The target is tropinone reductase from a flowering plant, and the sequence used here may be only one domain of it. Its binding site is a largely hydrophobic surface formed by helices, strands and loops.

Target sequence: MSETKLSLKDKRWSLHGMTALVTGGTRGLGHAIVEELAEFGAAVHICARSQEDIDKCLEQWKSKGLNVTGSVCDLLCSDQRKRLMETVGSIFQGKLNILVRFYT

Starting design, a minibinder of 92 residues: SEYEELIEELARYLKELVEAAKKEPEKADEVIEKIVGTAGKIIKILLKKGKSKFRAYLIVIRIMVASGYWLKIPAKFRNKIMDKILEVLLRQ

Computed backbone of the complex, before any changes:
Amino acid sequence: MSETKLSLKDKRWSLHGMTALVTGGTRGLGHAIVEELAEFGAAVHICARSQEDIDKCLEQWKSKGLNVTGSVCDLLCSDQRKRLMETVGSIFQGKLNILVRFYT
Amino acid sequence: SEYEELIEELARYLKELVEAAKKEPEKADEVIEKIVGTAGKIIKILLKKGKSKFRAYLIVIRIMVASGYWLKIPAKFRNKIMDKILEVLLRQ
Repeated sequence: MSETKLSLKDKRWSLHGMTALVTGGTRGLGHAIVEELAEFGAAVHICARSQEDIDKCLEQWKSKGLNVTGSVCDLLCSDQRKRLMETVGSIFQGKLNILVRFYT
Repeated sequence: SEYEELIEELARYLKELVEAAKKEPEKADEVIEKIVGTAGKIIKILLKKGKSKFRAYLIVIRIMVASGYWLKIPAKFRNKIMDKILEVLLRQ
């Protein structure tokens, strides 16, 4: 009984098939939001300035079976933002459904 | 209930934004304000019921996706809605 009330995979309320980018997803609220989106079935990409922080988060999420990818991006740099969006476009085949920006 | 009425209202405003994006894009910001305002009321109810900020934010996203209108909204307007709802959430 408790397993059925915890069914976050109910297709009506699931984010399965949804794609998300979370900027600043390695710390604090961003980290928590990434986890929640991925737990509900979204494919999530994150960016942050520190490859080390990204790697740590991705290991943690991989151990939980969550679908999360990540890349380094200094959001103050326009060339890096362009490369981020190219990476996101490649990963999500041109479909970004949800964008959460902590540094806008 | 008030909660269920707000969910229906949010779906109606999302539909209104789909139509505005096609016909009267200059009115999009006004409709976005209605969407964000309604989402804020839903968040407030969820927080009072003991949901965490993260859970409340996720529930609002799920409501917007489940409406069937979210993906029909142009990405630039979706992104603005997400930014504004996050601002509302962080001020709680």

On the target, the helical part of the site includes Trp13, Leu29, Ile33, Glu36, Leu37 and Phe40, while strands and loops supply Leu15, Met18 and the stretch from Leu96 to Phe102. All structures and binding effects here are computed predictions, so experiments might show something different. Each design makes one change to the baseline, the best binder up to that point.

## Position 90

Problem: The binder's Leu90, in helix 4, rests against the target's Leu29. What does tyrosine in place of Leu90 do?

Solution: It is predicted to destabilize the complex greatly, so leucine stays. No reliable pose emerges to show new contacts, but a larger ring with a polar tip may fit poorly here.

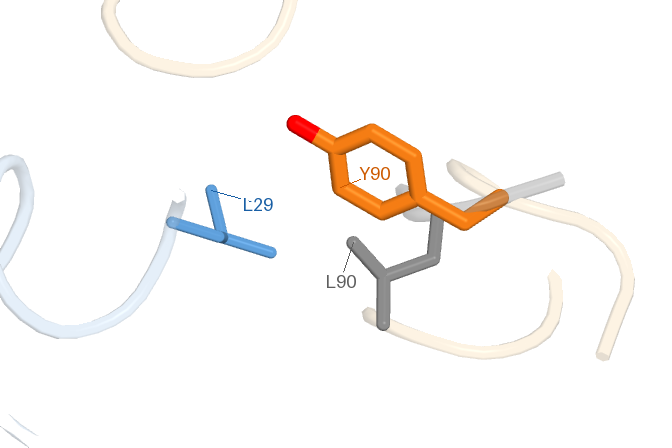
Tyrosine (new, orange) in place of Leu90 (old, gray), with the target's Leu29 in blue. In every panel, a dashed line is a polar contact in that particular model; the text goes by what most predictions agree on, which may be fewer bonds.

## Position 70

Problem: Trp70, in a binder loop, hydrogen bonds to the backbone of the target's Asn97. How does threonine in place of Trp70 fare?

Solution: Predicted binding is sharply reduced, and the baseline stands. The binder cannot be placed with confidence. Threonine can form hydrogen bonds too, but it probably lacks the reach and broad surface of the indole ring.

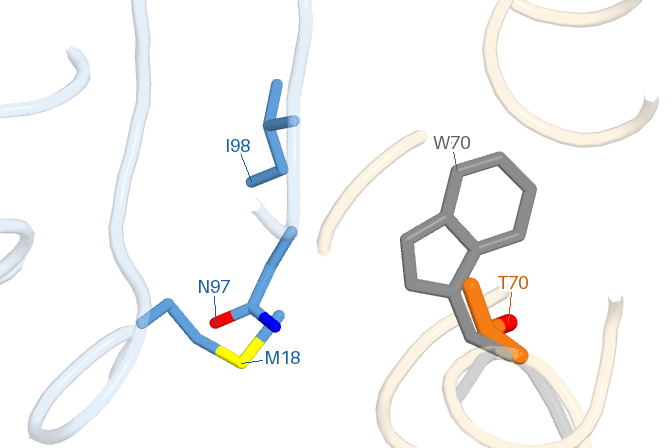
Threonine in place of Trp70, overlaid on the baseline pose, with the target's Met18, Asn97 and Ile98.

## Position 78, leucine

Problem: Arg78, in the binder's helix 4, hydrogen bonds to the target backbone at Leu96 and Asn97. What follows from leucine in place of Arg78?

Solution: The result is a large predicted loss, and arginine is kept. The new pose is uncertain, but a leucine side chain cannot donate hydrogen bonds, so an anchor is probably gone.

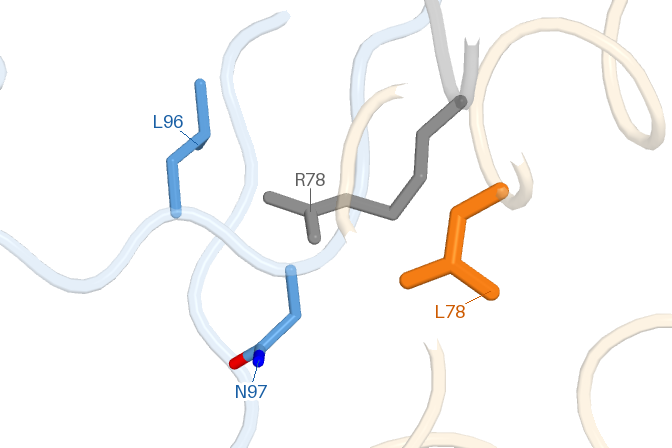
Leucine in place of Arg78, with the target's Leu96 and Asn97.

## Position 86

Problem: The binder's Leu86, in helix 4, lies against the target's Phe102. What is the effect of isoleucine in place of Leu86?

Solution: The change is expected to reduce affinity greatly and is dropped. No dependable pose accounts for this. The two residues are equal in size, but isoleucine branches nearer the backbone, which may spoil the fit to the aromatic ring.

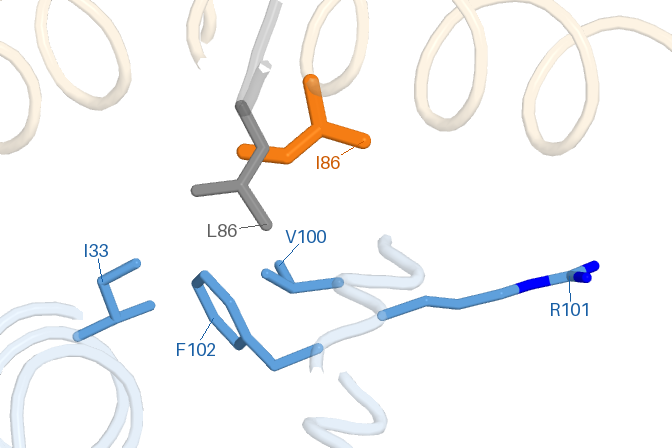
Isoleucine in place of Leu86, with the target's Ile33, Val100, Arg101 and Phe102.

## Position 62, leucine

Problem: Arg62, in the binder's helix 3, contacts the target's Trp13, Leu15 and Phe40 and hydrogen bonds to the Trp13 backbone. What happens with leucine in place of Arg62?

Solution: Predicted binding is reduced, so the baseline holds. The binder adopts a different pose, with Leu62 against the target's Glu36, Leu37 and Phe40. Leucine offers hydrophobic contact, but arginine's length and polar tip likely help hold the original arrangement.

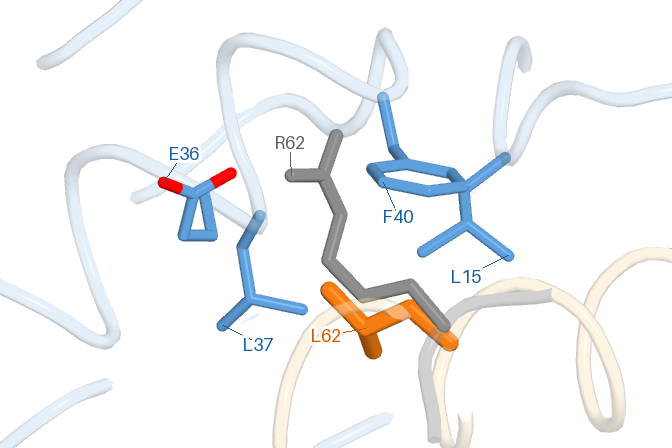
Leucine in place of Arg62, with the old binder overlaid on the new pose and the target's Leu15, Glu36, Leu37 and Phe40.

## Position 79

Problem: The binder's Asn79, in helix 4, sits against the target's Leu99. How does the complex respond to tyrosine in place of Asn79?

Solution: The change is predicted to destabilize it, and asparagine remains. Where the tyrosine would sit is unclear, though its ring may need more room than this spot beside the target's strand allows.

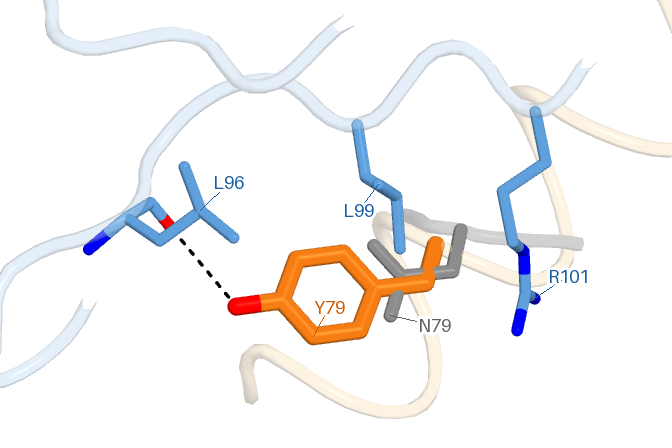
Tyrosine in place of Asn79, with the target's Leu96, Leu99 and Arg101.

## Position 82

Problem: Met82, in the binder's helix 4, only grazes the target's Ile98, Leu99 and Val100. What comes of tryptophan in place of Met82?

Solution: The predicted loss is large, and methionine stays. No trustworthy arrangement of the complex is found. Light contact need not mean spare room, and a rigid indole may clash where a flexible methionine fits.

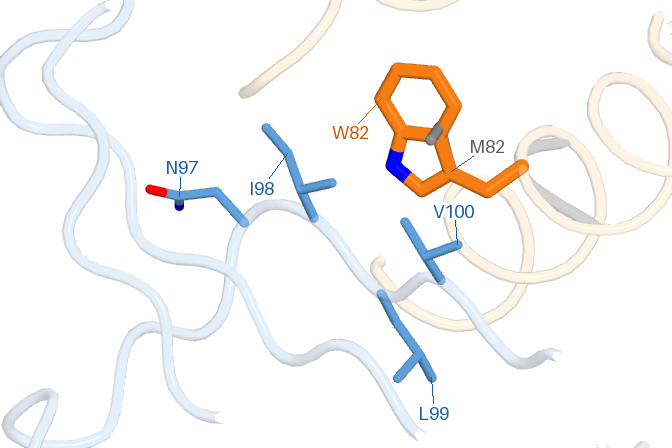
Tryptophan in place of Met82, overlaid on the baseline pose, with the target's Asn97, Ile98, Leu99 and Val100.

## Position 78, glycine

Problem: The binder's Arg78 reaches from helix 4 to hydrogen bond with the backbone of the target's Leu96 and Asn97. What about glycine in place of Arg78?

Solution: Predicted binding is greatly reduced, and the baseline is retained. The pose is unresolved. Glycine may loosen the helix, but since leucine, a good helix former, also fares badly, the missing hydrogen bonds are the likelier shared cause.

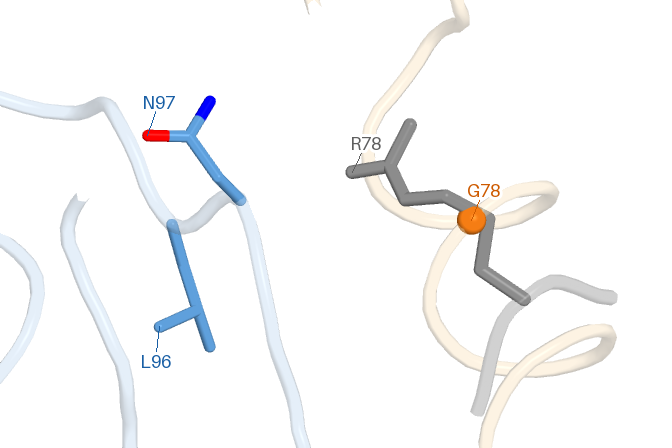
Glycine in place of Arg78, with the target's Leu96 and Asn97.

## Position 63

Problem: Ile63, in the binder's helix 3, makes only faint contact with the target's Trp13. What does valine in place of Ile63 do?

Solution: It is predicted to stabilize the complex greatly, and this design becomes the baseline. Val63 now packs against the target's Trp13. Being one carbon smaller, it may let the indole settle closer to the helix while keeping the contact hydrophobic.

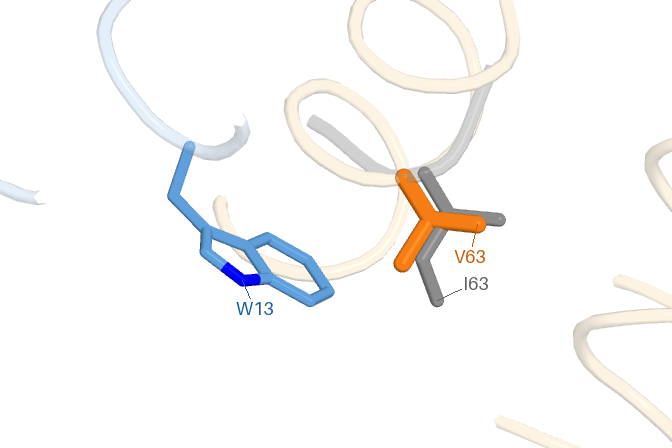
Valine in place of Ile63, with the target's Trp13.

## Position 65

Problem: The binder's Val65, in helix 3, nestles against the target's Leu15 and Met18. How does asparagine in place of Val65 fare?

Solution: It is expected to reduce affinity sharply, so valine is kept. Its contacts cannot be assigned reliably. Burying an amide between nonpolar side chains probably costs hydrogen bonds to water without replacing them.

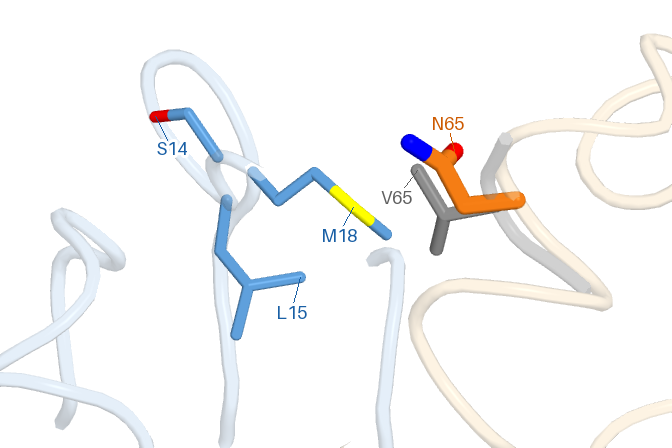
Asparagine in place of Val65, with the target's Ser14, Leu15 and Met18.

## Position 62, glycine

Problem: From helix 3, the binder's Arg62 lies along the target's Trp13, Leu15 and Phe40 and hydrogen bonds to the Trp13 backbone. What results from glycine in place of Arg62?

Solution: A large predicted loss results, and arginine stays. No clear pose is found. Glycine gives up even the hydrophobic contact that leucine can offer here, and it may also weaken the helix.

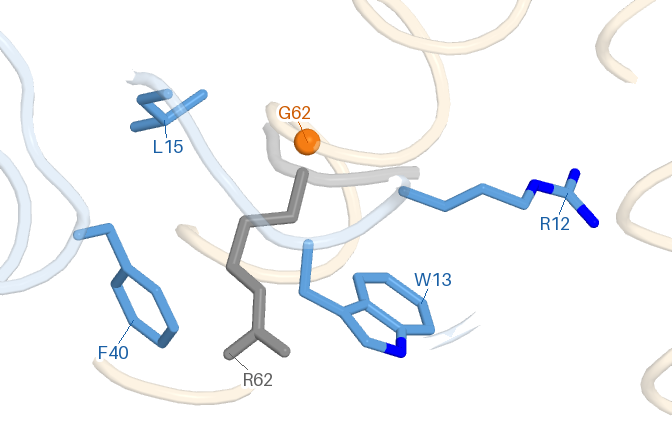
Glycine in place of Arg62, with the target's Arg12, Trp13, Leu15 and Phe40.

## Position 78, leucine alongside Val63

Problem: In helix 4, the binder's Arg78 still hydrogen bonds to the target backbone at Leu96 and Asn97. What does leucine in place of Arg78 do now that the baseline carries Val63?

Solution: Again it is predicted to destabilize the complex greatly and is set aside. The binder's placement is uncertain, and better packing elsewhere apparently cannot make up for these hydrogen bonds.

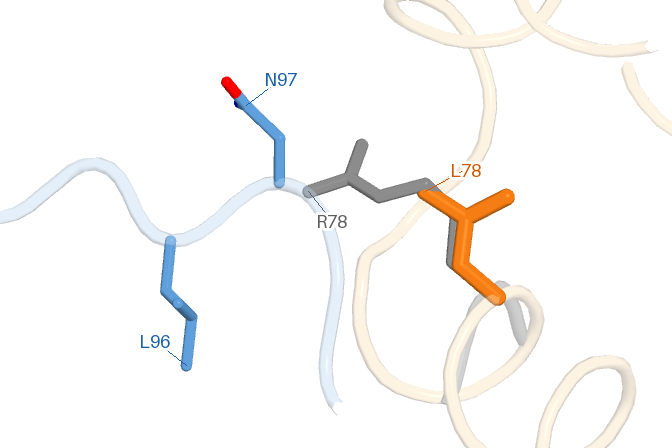
Leucine in place of Arg78, overlaid on the baseline pose, with the target's Leu96 and Asn97.

## Position 59

Problem: Ile59, in the binder's helix 3, just brushes the target's Trp13. What is the effect of glutamine in place of Ile59?

Solution: Predicted binding is improved, and Gln59 joins Val63 in the baseline. Glutamine also only brushes Trp13. Elsewhere, the binder's Ala66 gains contact with the target's Arg12 and Trp13, while the binder's Arg62 loses its hydrogen bond to the Trp13 backbone. These shifts do not clearly explain the gain, though a polar, helix-friendly residue may suit the edge of the interface.

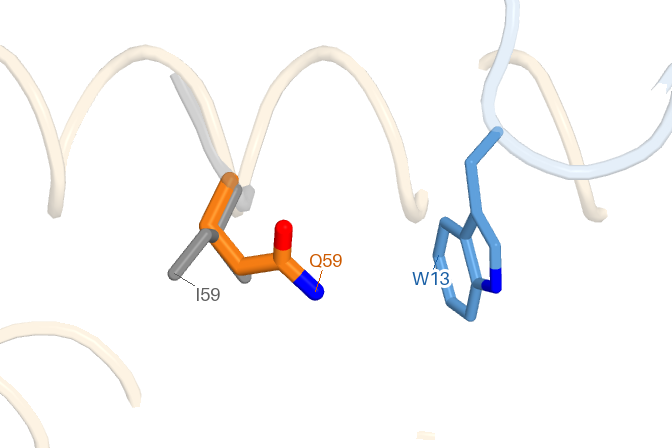
Glutamine in place of Ile59, with the target's Trp13.

## Position 83

Problem: The binder's Asp83, in helix 4, forms a salt bridge with the target's Arg101. What happens with asparagine in place of Asp83?

Solution: The change is expected to reduce affinity greatly, and aspartate remains. No convincing pose emerges. Asparagine has nearly the same shape but no charge, which suggests that the charge pairing is what matters.

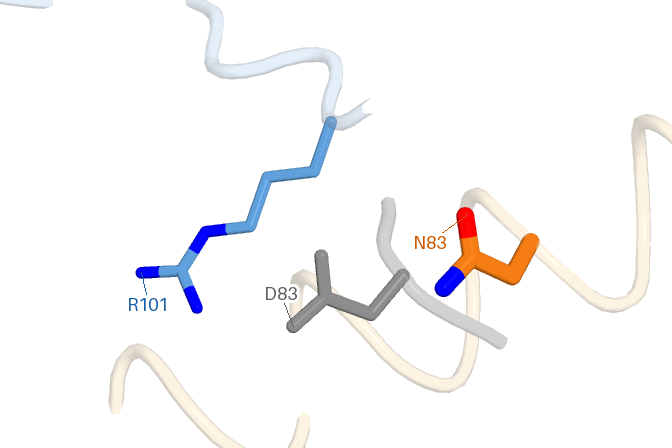
Asparagine in place of Asp83, with the target's Arg101.

## Position 71

Problem: Leu71, in a binder loop, leans on the target's Met18 and Asn97. How does valine in place of Leu71 compare?

Solution: Predicted binding is essentially unchanged, and the baseline keeps leucine. Val71 retains contact with Met18 but not Asn97, while the binder's Ile61 picks up the target's Leu37 and Ile98. The lost and gained contacts may roughly cancel.

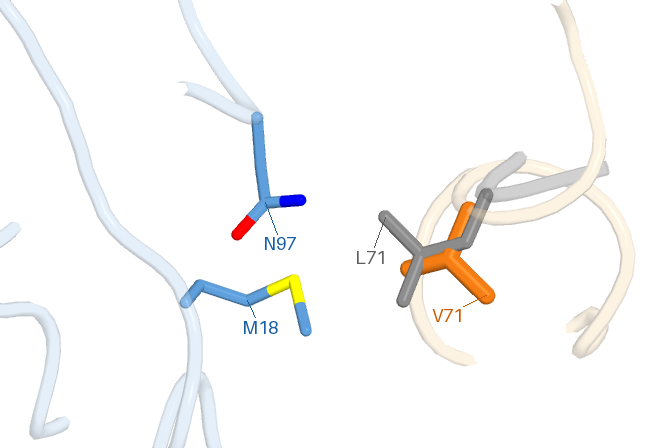
Valine in place of Leu71, with the target's Met18 and Asn97.

## Position 58

Problem: The binder's Leu58, in helix 3, presses against the target's Glu36 and Leu37. What comes of valine in place of Leu58?

Solution: It brings a predicted gain and enters the baseline. Val58 keeps both contacts and adds the target's Ile33. The binder's Phe54 also reaches Ile33 and its Ile61 meets the target's Leu37 and Ile98, although its Ala66 leaves the target's Arg12. The shorter side chain probably lets helix 3 seat more closely.

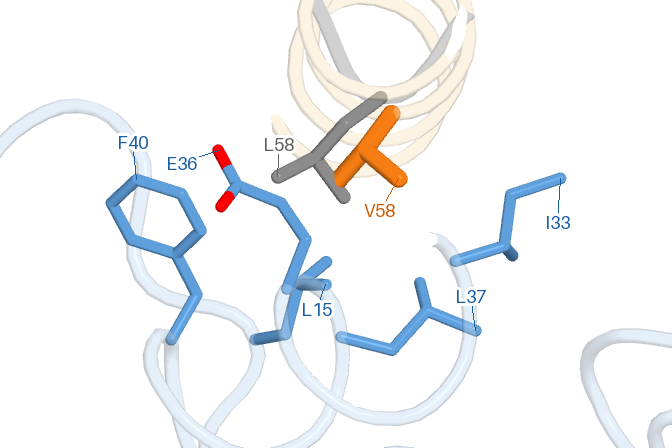
Valine in place of Leu58, with the target's Leu15, Ile33, Glu36, Leu37 and Phe40.

## The resulting binder

The best design has valine in place of Leu58, glutamine in place of Ile59 and valine in place of Ile63. Predicted binding is greatly improved over the start. The interface is modelled with confidence, and in this complex the binder's Arg62 does hydrogen bond to the target's Trp13 backbone.

Final sequence: SEYEELIEELARYLKELVEAAKKEPEKADEVIEKIVGTAGKIIKILLKKGKSKFRAYVQVIRVMVASGYWLKIPAKFRNKIMDKILEVLLRQ

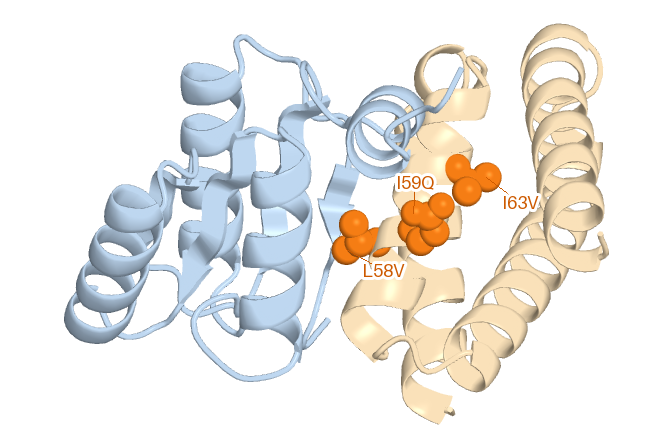
The whole final complex, with the target in pale blue, the binder in pale orange and its changed side chains, Val58, Gln59 and Val63, as orange spheres.

## What this target wants

Along the binder's helix 3, the predictions favor compact hydrophobic side chains: Val58 against the target's Ile33 and Leu37, Val63 against its Trp13, and Val65 against its Leu15 and Met18. Binder position 62 does best with a long arginine, while peripheral position 59 suits a polar glutamine.

Toward the target's Leu96 to Phe102 stretch, they favor the binder's Trp70 and Arg78 as hydrogen bond donors to the backbone, a negative charge at position 83 facing the target's Arg101, and leucine at position 86 against the target's Phe102. Binder position 71 accepts leucine or valine.

The predictions disfavor bulky aromatic rings at binder positions 79, 82 and 90, a polar amide at 65, threonine at 70 and isoleucine at 86, as well as giving up the charge at 83 or the arginines at 62 and 78.